# Nanobody substitutions against a bacterial ferredoxin subunit

The target is the ferredoxin subunit of bacterial 3-phenylpropionate/trans-cinnamate dioxygenase.

Target sequence: MNMLQWHQVCACDDVDEEDVVEFEHGGKLYAIYHTPSGFYASAGLCTHETARLTEGLVFGEVIECPMHMGRFHIPTGAAKGAPVCVNLVTHPVRIEDGKVFIGLADD

Starting nanobody, numbered sequentially along the chain: EVQLVESGGGLVQPGRSLTLSCAASGFTFINVAMGWYRQAPGKQRELVAAIYNDAFDYADSVKGRFTISRDNAKNSIYLQMNSLRPEDTALYYCAIAKQPGIHFTSNGENVYWGQGTQVTVSS

A model of the two together, with the target as the first chain:
Amino acid sequence: MNMLQWHQVCACDDVDEEDVVEFEHGGKLYAIYHTPSGFYASAGLCTHETARLTEGLVFGEVIECPMHMGRFHIPTGAAKGAPVCVNLVTHPVRIEDGKVFIGLADD
Amino acid sequence: EVQLVESGGGLVQPGRSLTLSCAASGFTFINVAMGWYRQAPGKQRELVAAIYNDAFDYADSVKGRFTISRDNAKNSIYLQMNSLRPEDTALYYCAIAKQPGIHFTSNGENVYWGQGTQVTVSS
Repeated sequence: MNMLQWHQVCACDDVDEEDVVEFEHGGKLYAIYHTPSGFYASAGLCTHETARLTEGLVFGEVIECPMHMGRFHIPTGAAKGAPVCVNLVTHPVRIEDGKVFIGLADD
Repeated sequence: EVQLVESGGGLVQPGRSLTLSCAASGFTFINVAMGWYRQAPGKQRELVAAIYNDAFDYADSVKGRFTISRDNAKNSIYLQMNSLRPEDTALYYCAIAKQPGIHFTSNGENVYWGQGTQVTVSS
């Protein structure tokens, strides 16, 4: 049940630094970020409301939700204060052969 | 300073079991990949098993035989190795990713390493 399965998202070159792309799998949305420190993944919806994080702003290691300007630390998912107080769920990323993979614990 | 200390290696016969332990200190284990690599003589280091939060990843060659686990109270990870084979002979390294959110790469970049514990499987 908790076994990671790796899904190819895109090429590394498909996501510019300080940008984010969306990945859909199993009816769920995920966000994949390219920050100055690397690639990361989280749930694709803001925890405060159902706004899509891929419509938000990446700056440095932070994603800002488009709807209420909630901010999260991308590498850890940590909520950075009001209006958000619930952390994002994060997922591991693996880079192989210039491609970005997201690790999901599918049932 | 991050320190990793492995133990539990040894010489065992094929089909037997060993448990490796890795005690870690000097950092916080939130959203950090932790795991085991191994390196046989003349070969590249390879990822064996990893744990990230409540999820696991195993090399195909060890699936069903090896189990990784974590004890956060002791800042430790373990590798239970069952049904050992001669091809499991290697120096086993505890590894912890230097950044949260990043899984291990095949070549182990951006990783804190232990000094290794030798596992030898021979009749």

All structures and binding outcomes here are predictions, with no experiment behind them.

## 1. N31G and F56T

The predicted interface with N31G and F56T is likely worse than that of the incumbent, the starting design. Originally, N31 in CDR1 hydrogen-bonds to target T90 and the T76 backbone, while F56 in CDR2 pairs its backbone with target N2 and L4. The candidate has no reliable pose. Losing the N31 amide may matter, but neither substitution is isolated.

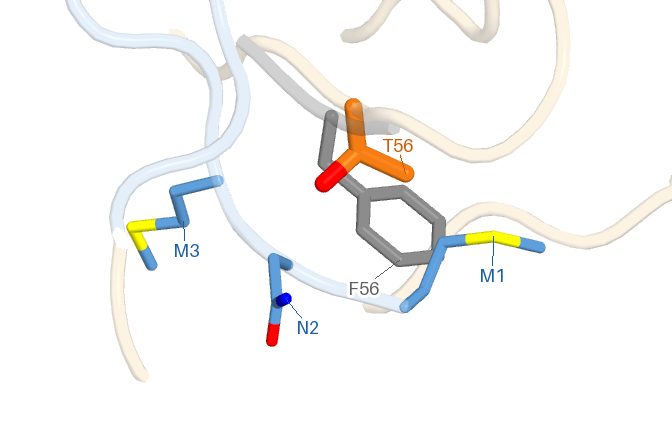
F56T near target M1, N2 and M3, with the old side chain gray, the new one orange and the target blue. Dashes in these pictures mark polar contacts in a single prediction; only those that persist from model to model count as bonds in the text.

## 2. F104E

If F104E is introduced, binding is predicted to suffer. F104 in CDR3 only grazes target R94. Glutamate could in principle pair with that arginine, but no dependable pose emerges, and the contacts leave the loss unexplained.

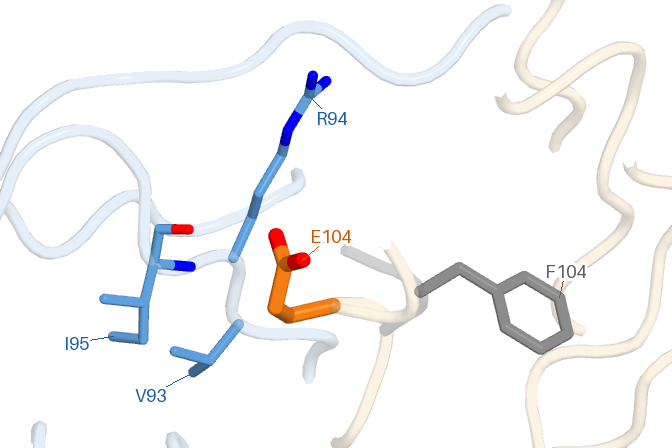
F104E beside target V93, R94 and I95.

## 3. N31H and H103D

With N31H and H103D, the modelled complex seems far more loosely bound. H103 in CDR3 rests against target W6 and P92 and pairs its backbone with V93. The candidate cannot be placed confidently. Aspartate probably suits those nonpolar neighbours poorly, and histidine may also disrupt the bonds made by N31.

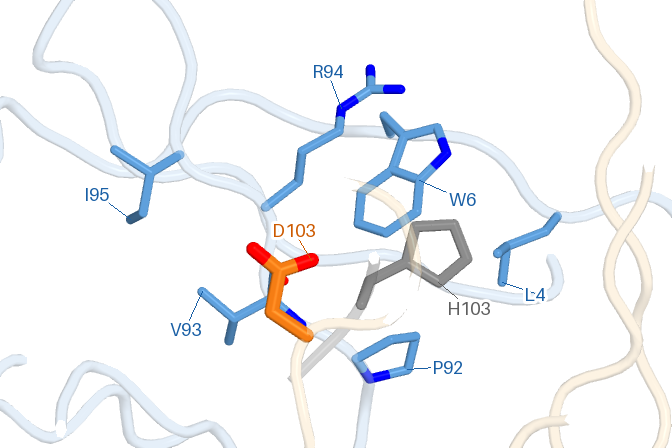
H103D among target L4, W6, P92 and V93.

## 4. F56T and I102Q

The predicted interface with F56T and I102Q is about equal to that of the incumbent, which stays. T56 keeps the backbone bonds to target N2 and L4, so these need no aromatic ring. Q102 in CDR3 retains contact with target Y40 and adds a hydrogen bond to the F39 backbone. Losses elsewhere, including the salt bridge from binder D57 to target R94, may offset that gain.

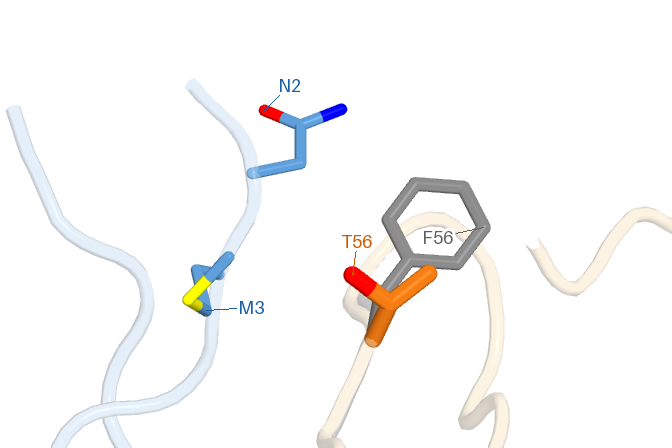
F56T beside target N2 and M3.

## 5. N31W and G101F

Introducing N31W and G101F is predicted to impair binding severely. G101 in CDR3 lightly touches target Y40, P75 and H91 to V93, probably leaving little room for a ring. Tryptophan also removes the hydrogen-bonding amide of N31. No trustworthy pose results, and either substitution could be responsible.

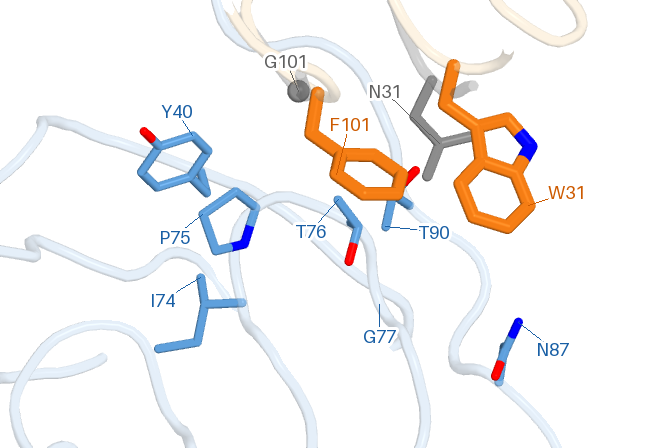
G101F and N31W laid onto the earlier design's pose, near target Y40, P75, T76 and T90.

## 6. H103W

With H103W, the modelled complex seems more tightly bound, and this candidate becomes the incumbent. W103 keeps the backbone bond to target V93 and the packing against W6 and P92, while also reaching L4 and R94. The larger ring probably covers this patch more fully. The gain comes despite lost polar links from binder D57, Q99 and S106 to target R94, Y40 and E96, respectively.

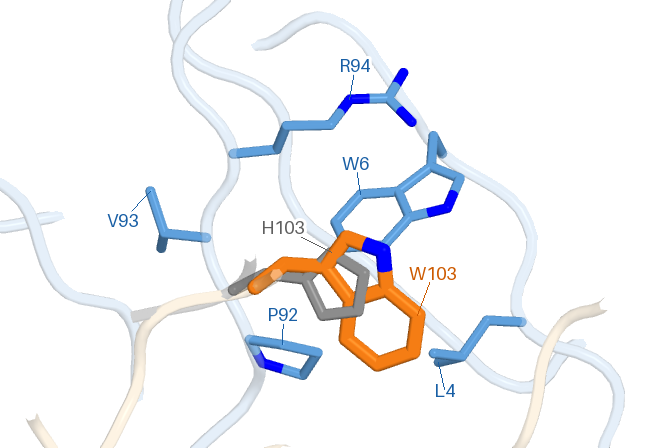
H103W among target L4, W6, P92 and R94.

## 7. D54N and G101L

The computed interface with D54N and G101L is likely far worse than the incumbent's. In the incumbent, the backbone of D54 in CDR2 hydrogen-bonds to target N2, and G101 pairs with the backbone of target V93. The candidate's pose is uncertain. Asparagine could preserve a backbone bond, making crowding by leucine the likelier cause.

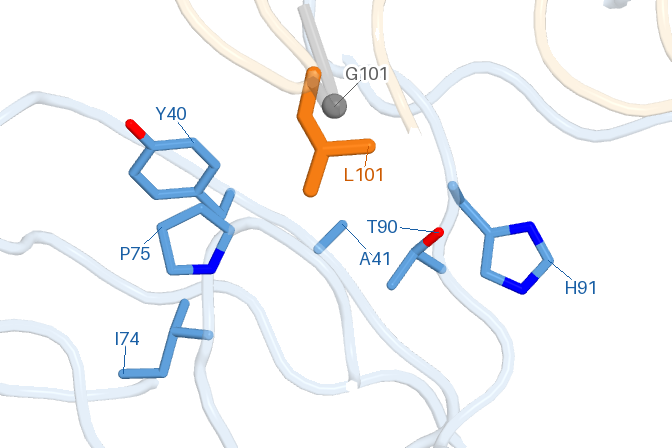
G101L near target Y40, P75, T90 and H91.

## 8. Y52R and A55N

If Y52R and A55N are introduced, a large loss of binding is expected. In CDR2, Y52 hydrogen-bonds to target T90 and lies against H91 and P92, while binder A55 touches target N2 and L4. Both replacements bring more polar groups to packing positions, which may explain the lack of a convincing pose.

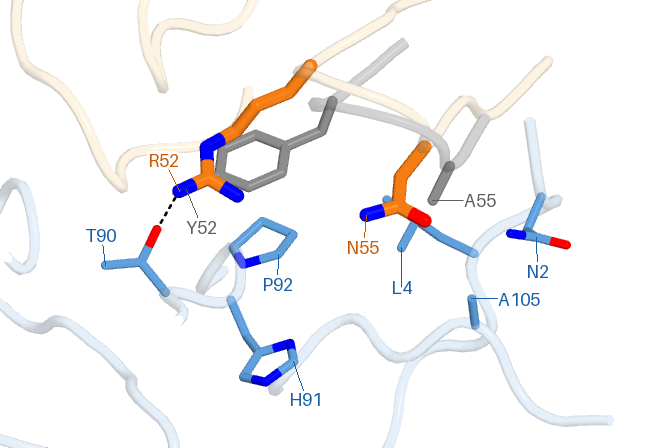
Y52R and A55N near target N2, L4, T90, H91 and P92.

## 9. D57E

With D57E, the predicted complex seems more loosely bound. D57 in CDR2 hydrogen-bonds to target W6, whereas E57 merely brushes target L4, W6 and R94. The charge is unchanged, so the extra methylene probably moves the carboxylate out of bonding position.

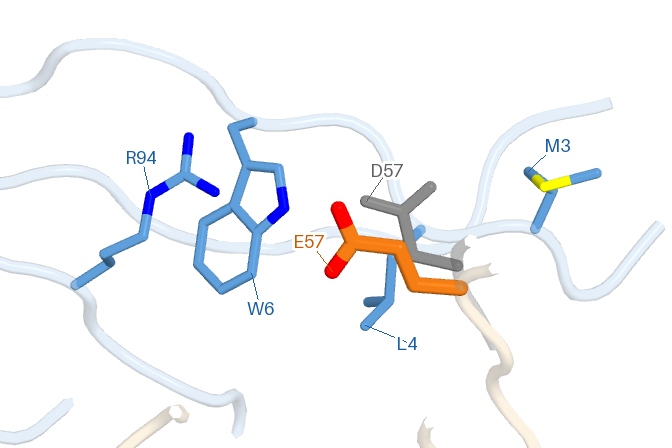
D57E beside target L4, W6 and R94.

## 10. G101V

The modelled interface with G101V is likely much poorer than the incumbent's, with no reliable pose. Glycine lets CDR3 approach the backbone of target V93. Branched valine may obstruct that approach or disfavor the loop shape it requires.

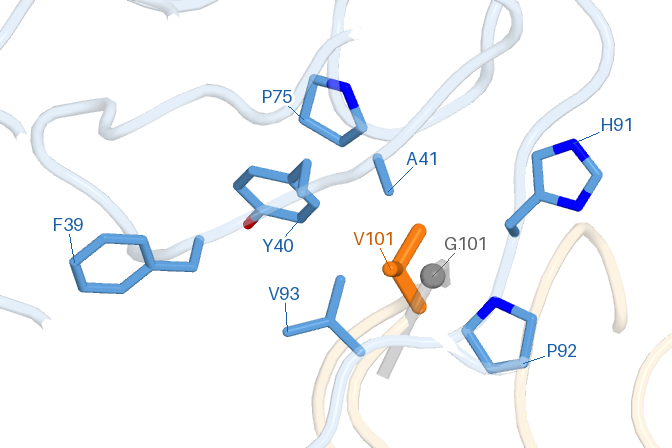
G101V among target Y40, P75, H91 and V93.

## 11. G101L

If G101L is introduced alone, the prediction is severe impairment. The pose that pairs G101 with target V93 is no longer confidently recovered. Leucine is thus enough to cause a loss like that of candidate 7, supporting the inference that space here is tight.

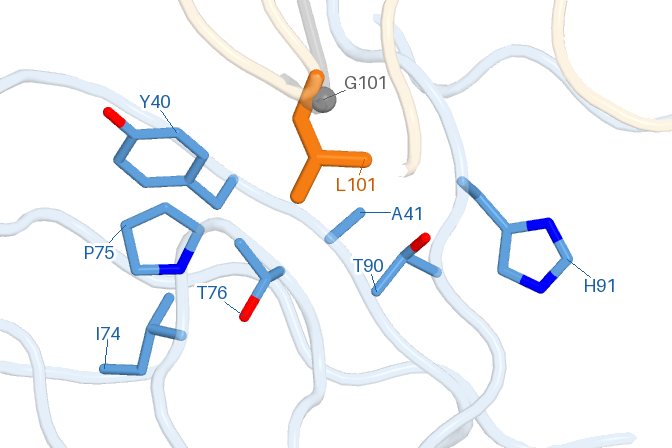
G101L near target Y40, A41, I74 and P75.

## 12. Y52R and D54N

With Y52R and D54N, the computed complex seems much more weakly held. Without a dependable pose, neither the Y52 contacts with target T90 to P92 nor the D54 bond to target N2 can be followed. Arginine, shared with candidate 8, is the suspect, although neither pair isolates it.

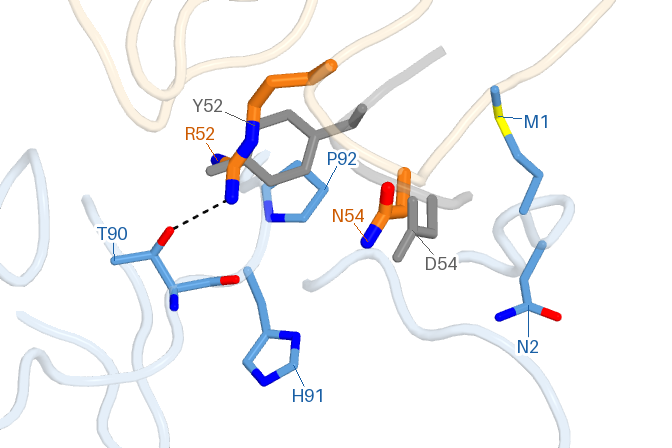
Y52R and D54N near target N2, T90, H91 and P92.

## 13. W103I

The predicted interface with W103I is likely far worse than the incumbent's, and its geometry is unresolved. Isoleucine is hydrophobic but probably too short to span target L4, W6, P92 and R94 as tryptophan does. A broad, flat ring appears to matter more than hydrophobicity alone.

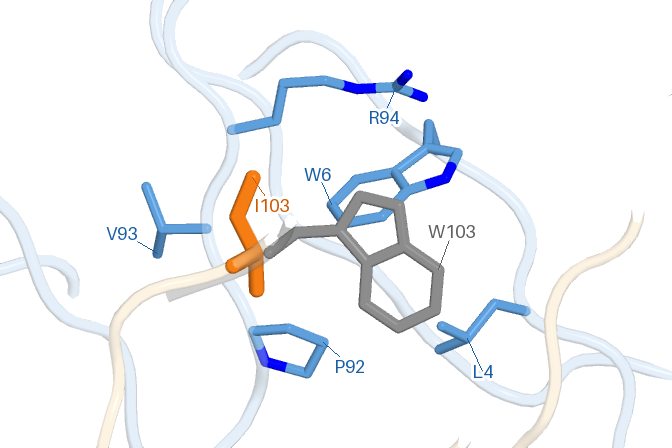
W103I among target L4, W6, P92 and R94.

## 14. Y52F and A55G

If Y52F and A55G are introduced, binding is predicted to improve, and both are carried forward. F52 gives up the hydrogen bond to target T90 but stays against H91 and P92. G55 loosens contact with target N2 and L4, while binder D54 now bonds backbone to backbone with target N2. Glycine's flexibility may allow that adjustment, though the credit cannot be divided.

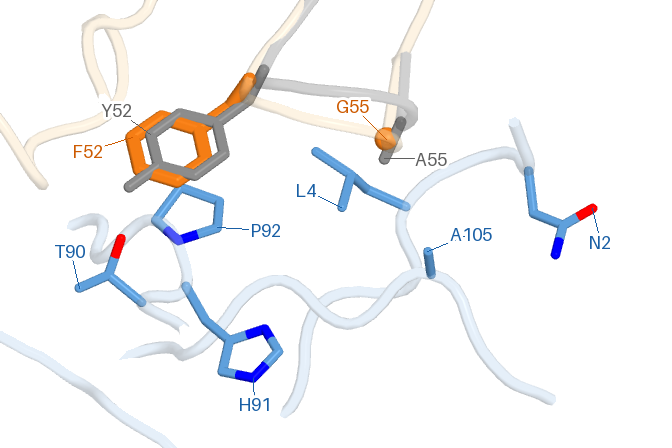
Y52F and A55G near target N2, L4, T90, H91 and P92.

## 15. I30D and I102L

With I30D and I102L, the modelled complex seems more tightly bound, giving a new incumbent. Position 30 in CDR1 makes no consistent target contact before or after. L102 leaves target Y40 and only skims V93 and I95, while binder Q99 now lies against target Y40 and hydrogen-bonds to the F39 backbone. This CDR3 rearrangement may explain the gain, but neither substitution is tested alone.

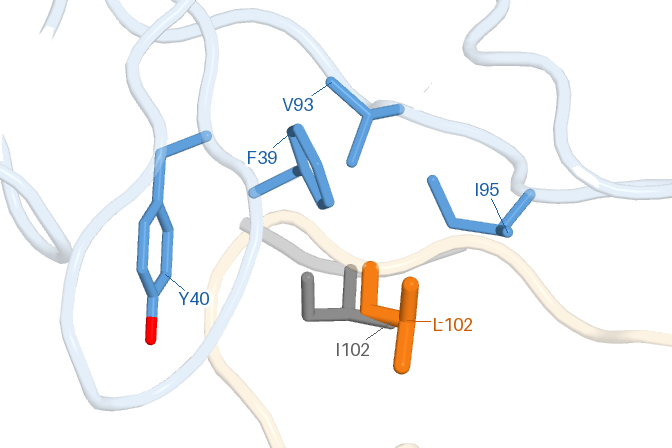
I102L near target F39, Y40, V93 and I95.

## 16. F52L and L102Q

The computed interface with F52L and L102Q is likely worse than the incumbent's. F52 covers target T90, H91 and P92, of which leucine retains only P92. Q102 takes up contact with target Y40, while binder Q99 loses its hold on target F39 and Y40. Both reduced packing and competition for Y40 are plausible causes.

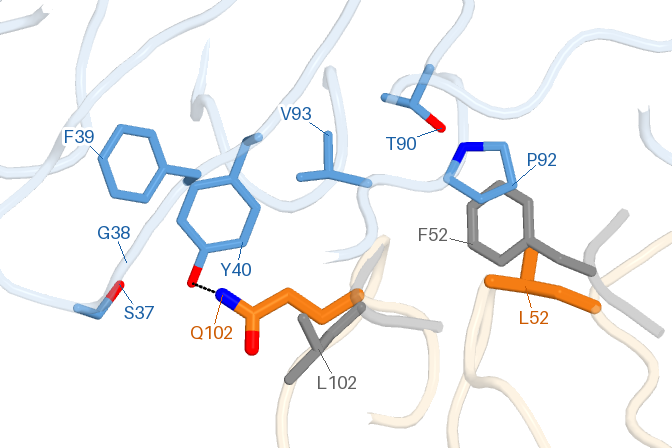
F52L and L102Q near target F39, Y40, T90 and P92.

## 17. N31T and G101Y

Introducing N31T and G101Y is expected to weaken binding greatly, and no credible pose is found. Threonine may not reach target T76 and T90 as N31 does. Tyrosine probably crowds the approach to target V93, consistent with the other bulky replacements of G101.

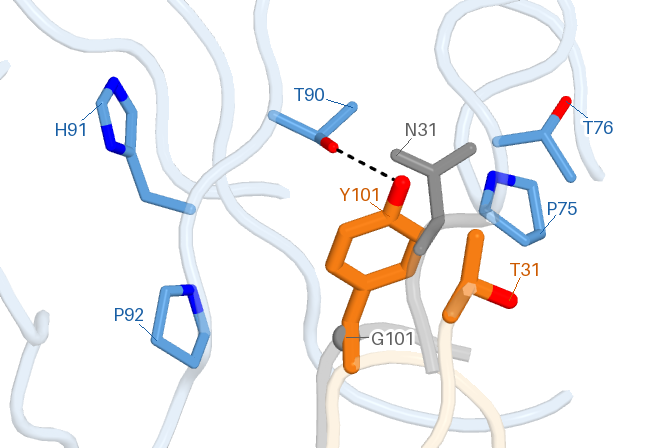
N31T and G101Y near target P75, T76, T90 and H91.

## 18. F52R

With F52R, the predicted complex seems far more loosely bound. Arginine still lies against target H91 and P92 and even adds hydrogen bonds to T90. Elsewhere, binder Q99 loses its bond to target F39, and binder P100 shifts from target P75 to T76. The contacts hardly explain so large a loss, which may reflect the cost of partly burying a charge.

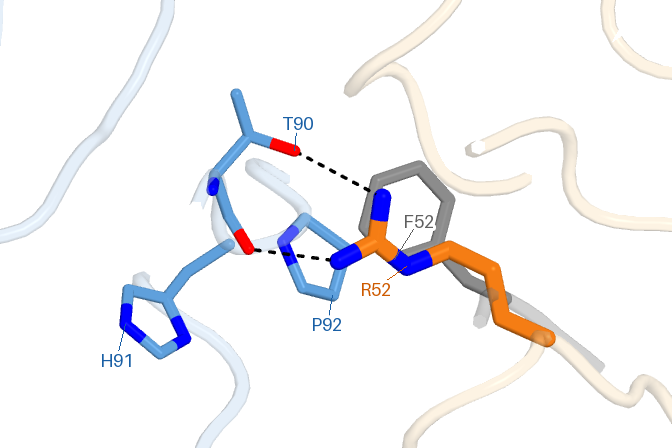
F52R beside target T90, H91 and P92.

## 19. G101A

The modelled interface with G101A is likely worse than the incumbent's. A101 preserves the backbone bond to target V93, but binder N31 switches its backbone partner from target T76 to P75. Even a methyl group seems to disturb the fit, though less than larger side chains do.

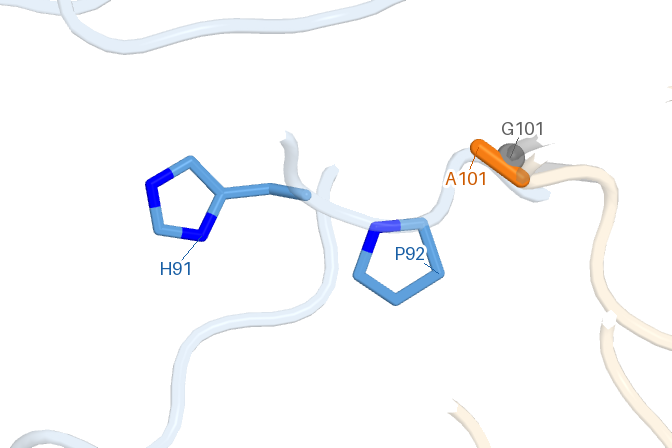
G101A beside target H91 and P92.

## Final design and what the predictions favor

The best design is candidate 15, carrying I30D, Y52F, A55G, I102L and H103W. It is predicted to bind far better than the start, with moderate confidence in its interface.

Final sequence: EVQLVESGGGLVQPGRSLTLSCAASGFTFDNVAMGWYRQAPGKQRELVAAIFNDGFDYADSVKGRFTISRDNAKNSIYLQMNSLRPEDTALYYCAIAKQPGLWFTSNGENVYWGQGTQVTVSS

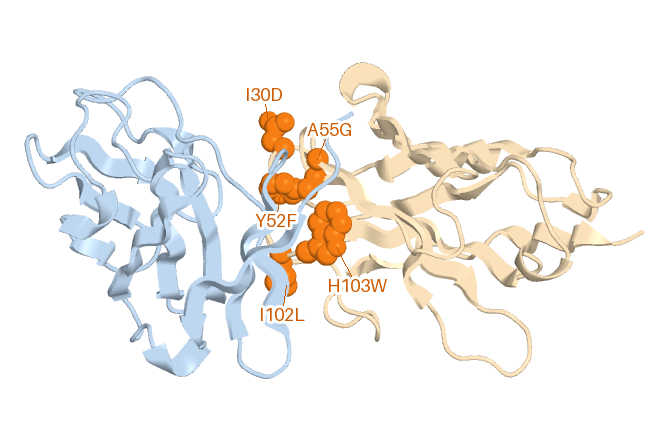
The final complex, with the target pale blue, the binder pale orange and the substituted side chains as orange spheres.

The predictions favor backbone pairing supported by aromatic packing. Binder position 56 pairs with target N2 and L4, using either phenylalanine or threonine, while binder G101 and W103 pair with target V93. Position 103 does best with tryptophan spread across target L4, W6, P92 and R94. Position 52 favors an uncharged aromatic ring against target T90 to P92, with no need for a hydroxyl.

Around these, the models favor well-placed polar side chains: binder D57 at target W6, binder Q99 at target F39 and Y40, and probably binder N31, never varied alone, at target T76 and T90.

The predictions argue against replacing glycine at binder position 101, and against arginine at 52, glutamate at 57 or 104, and isoleucine or probably aspartate at 103.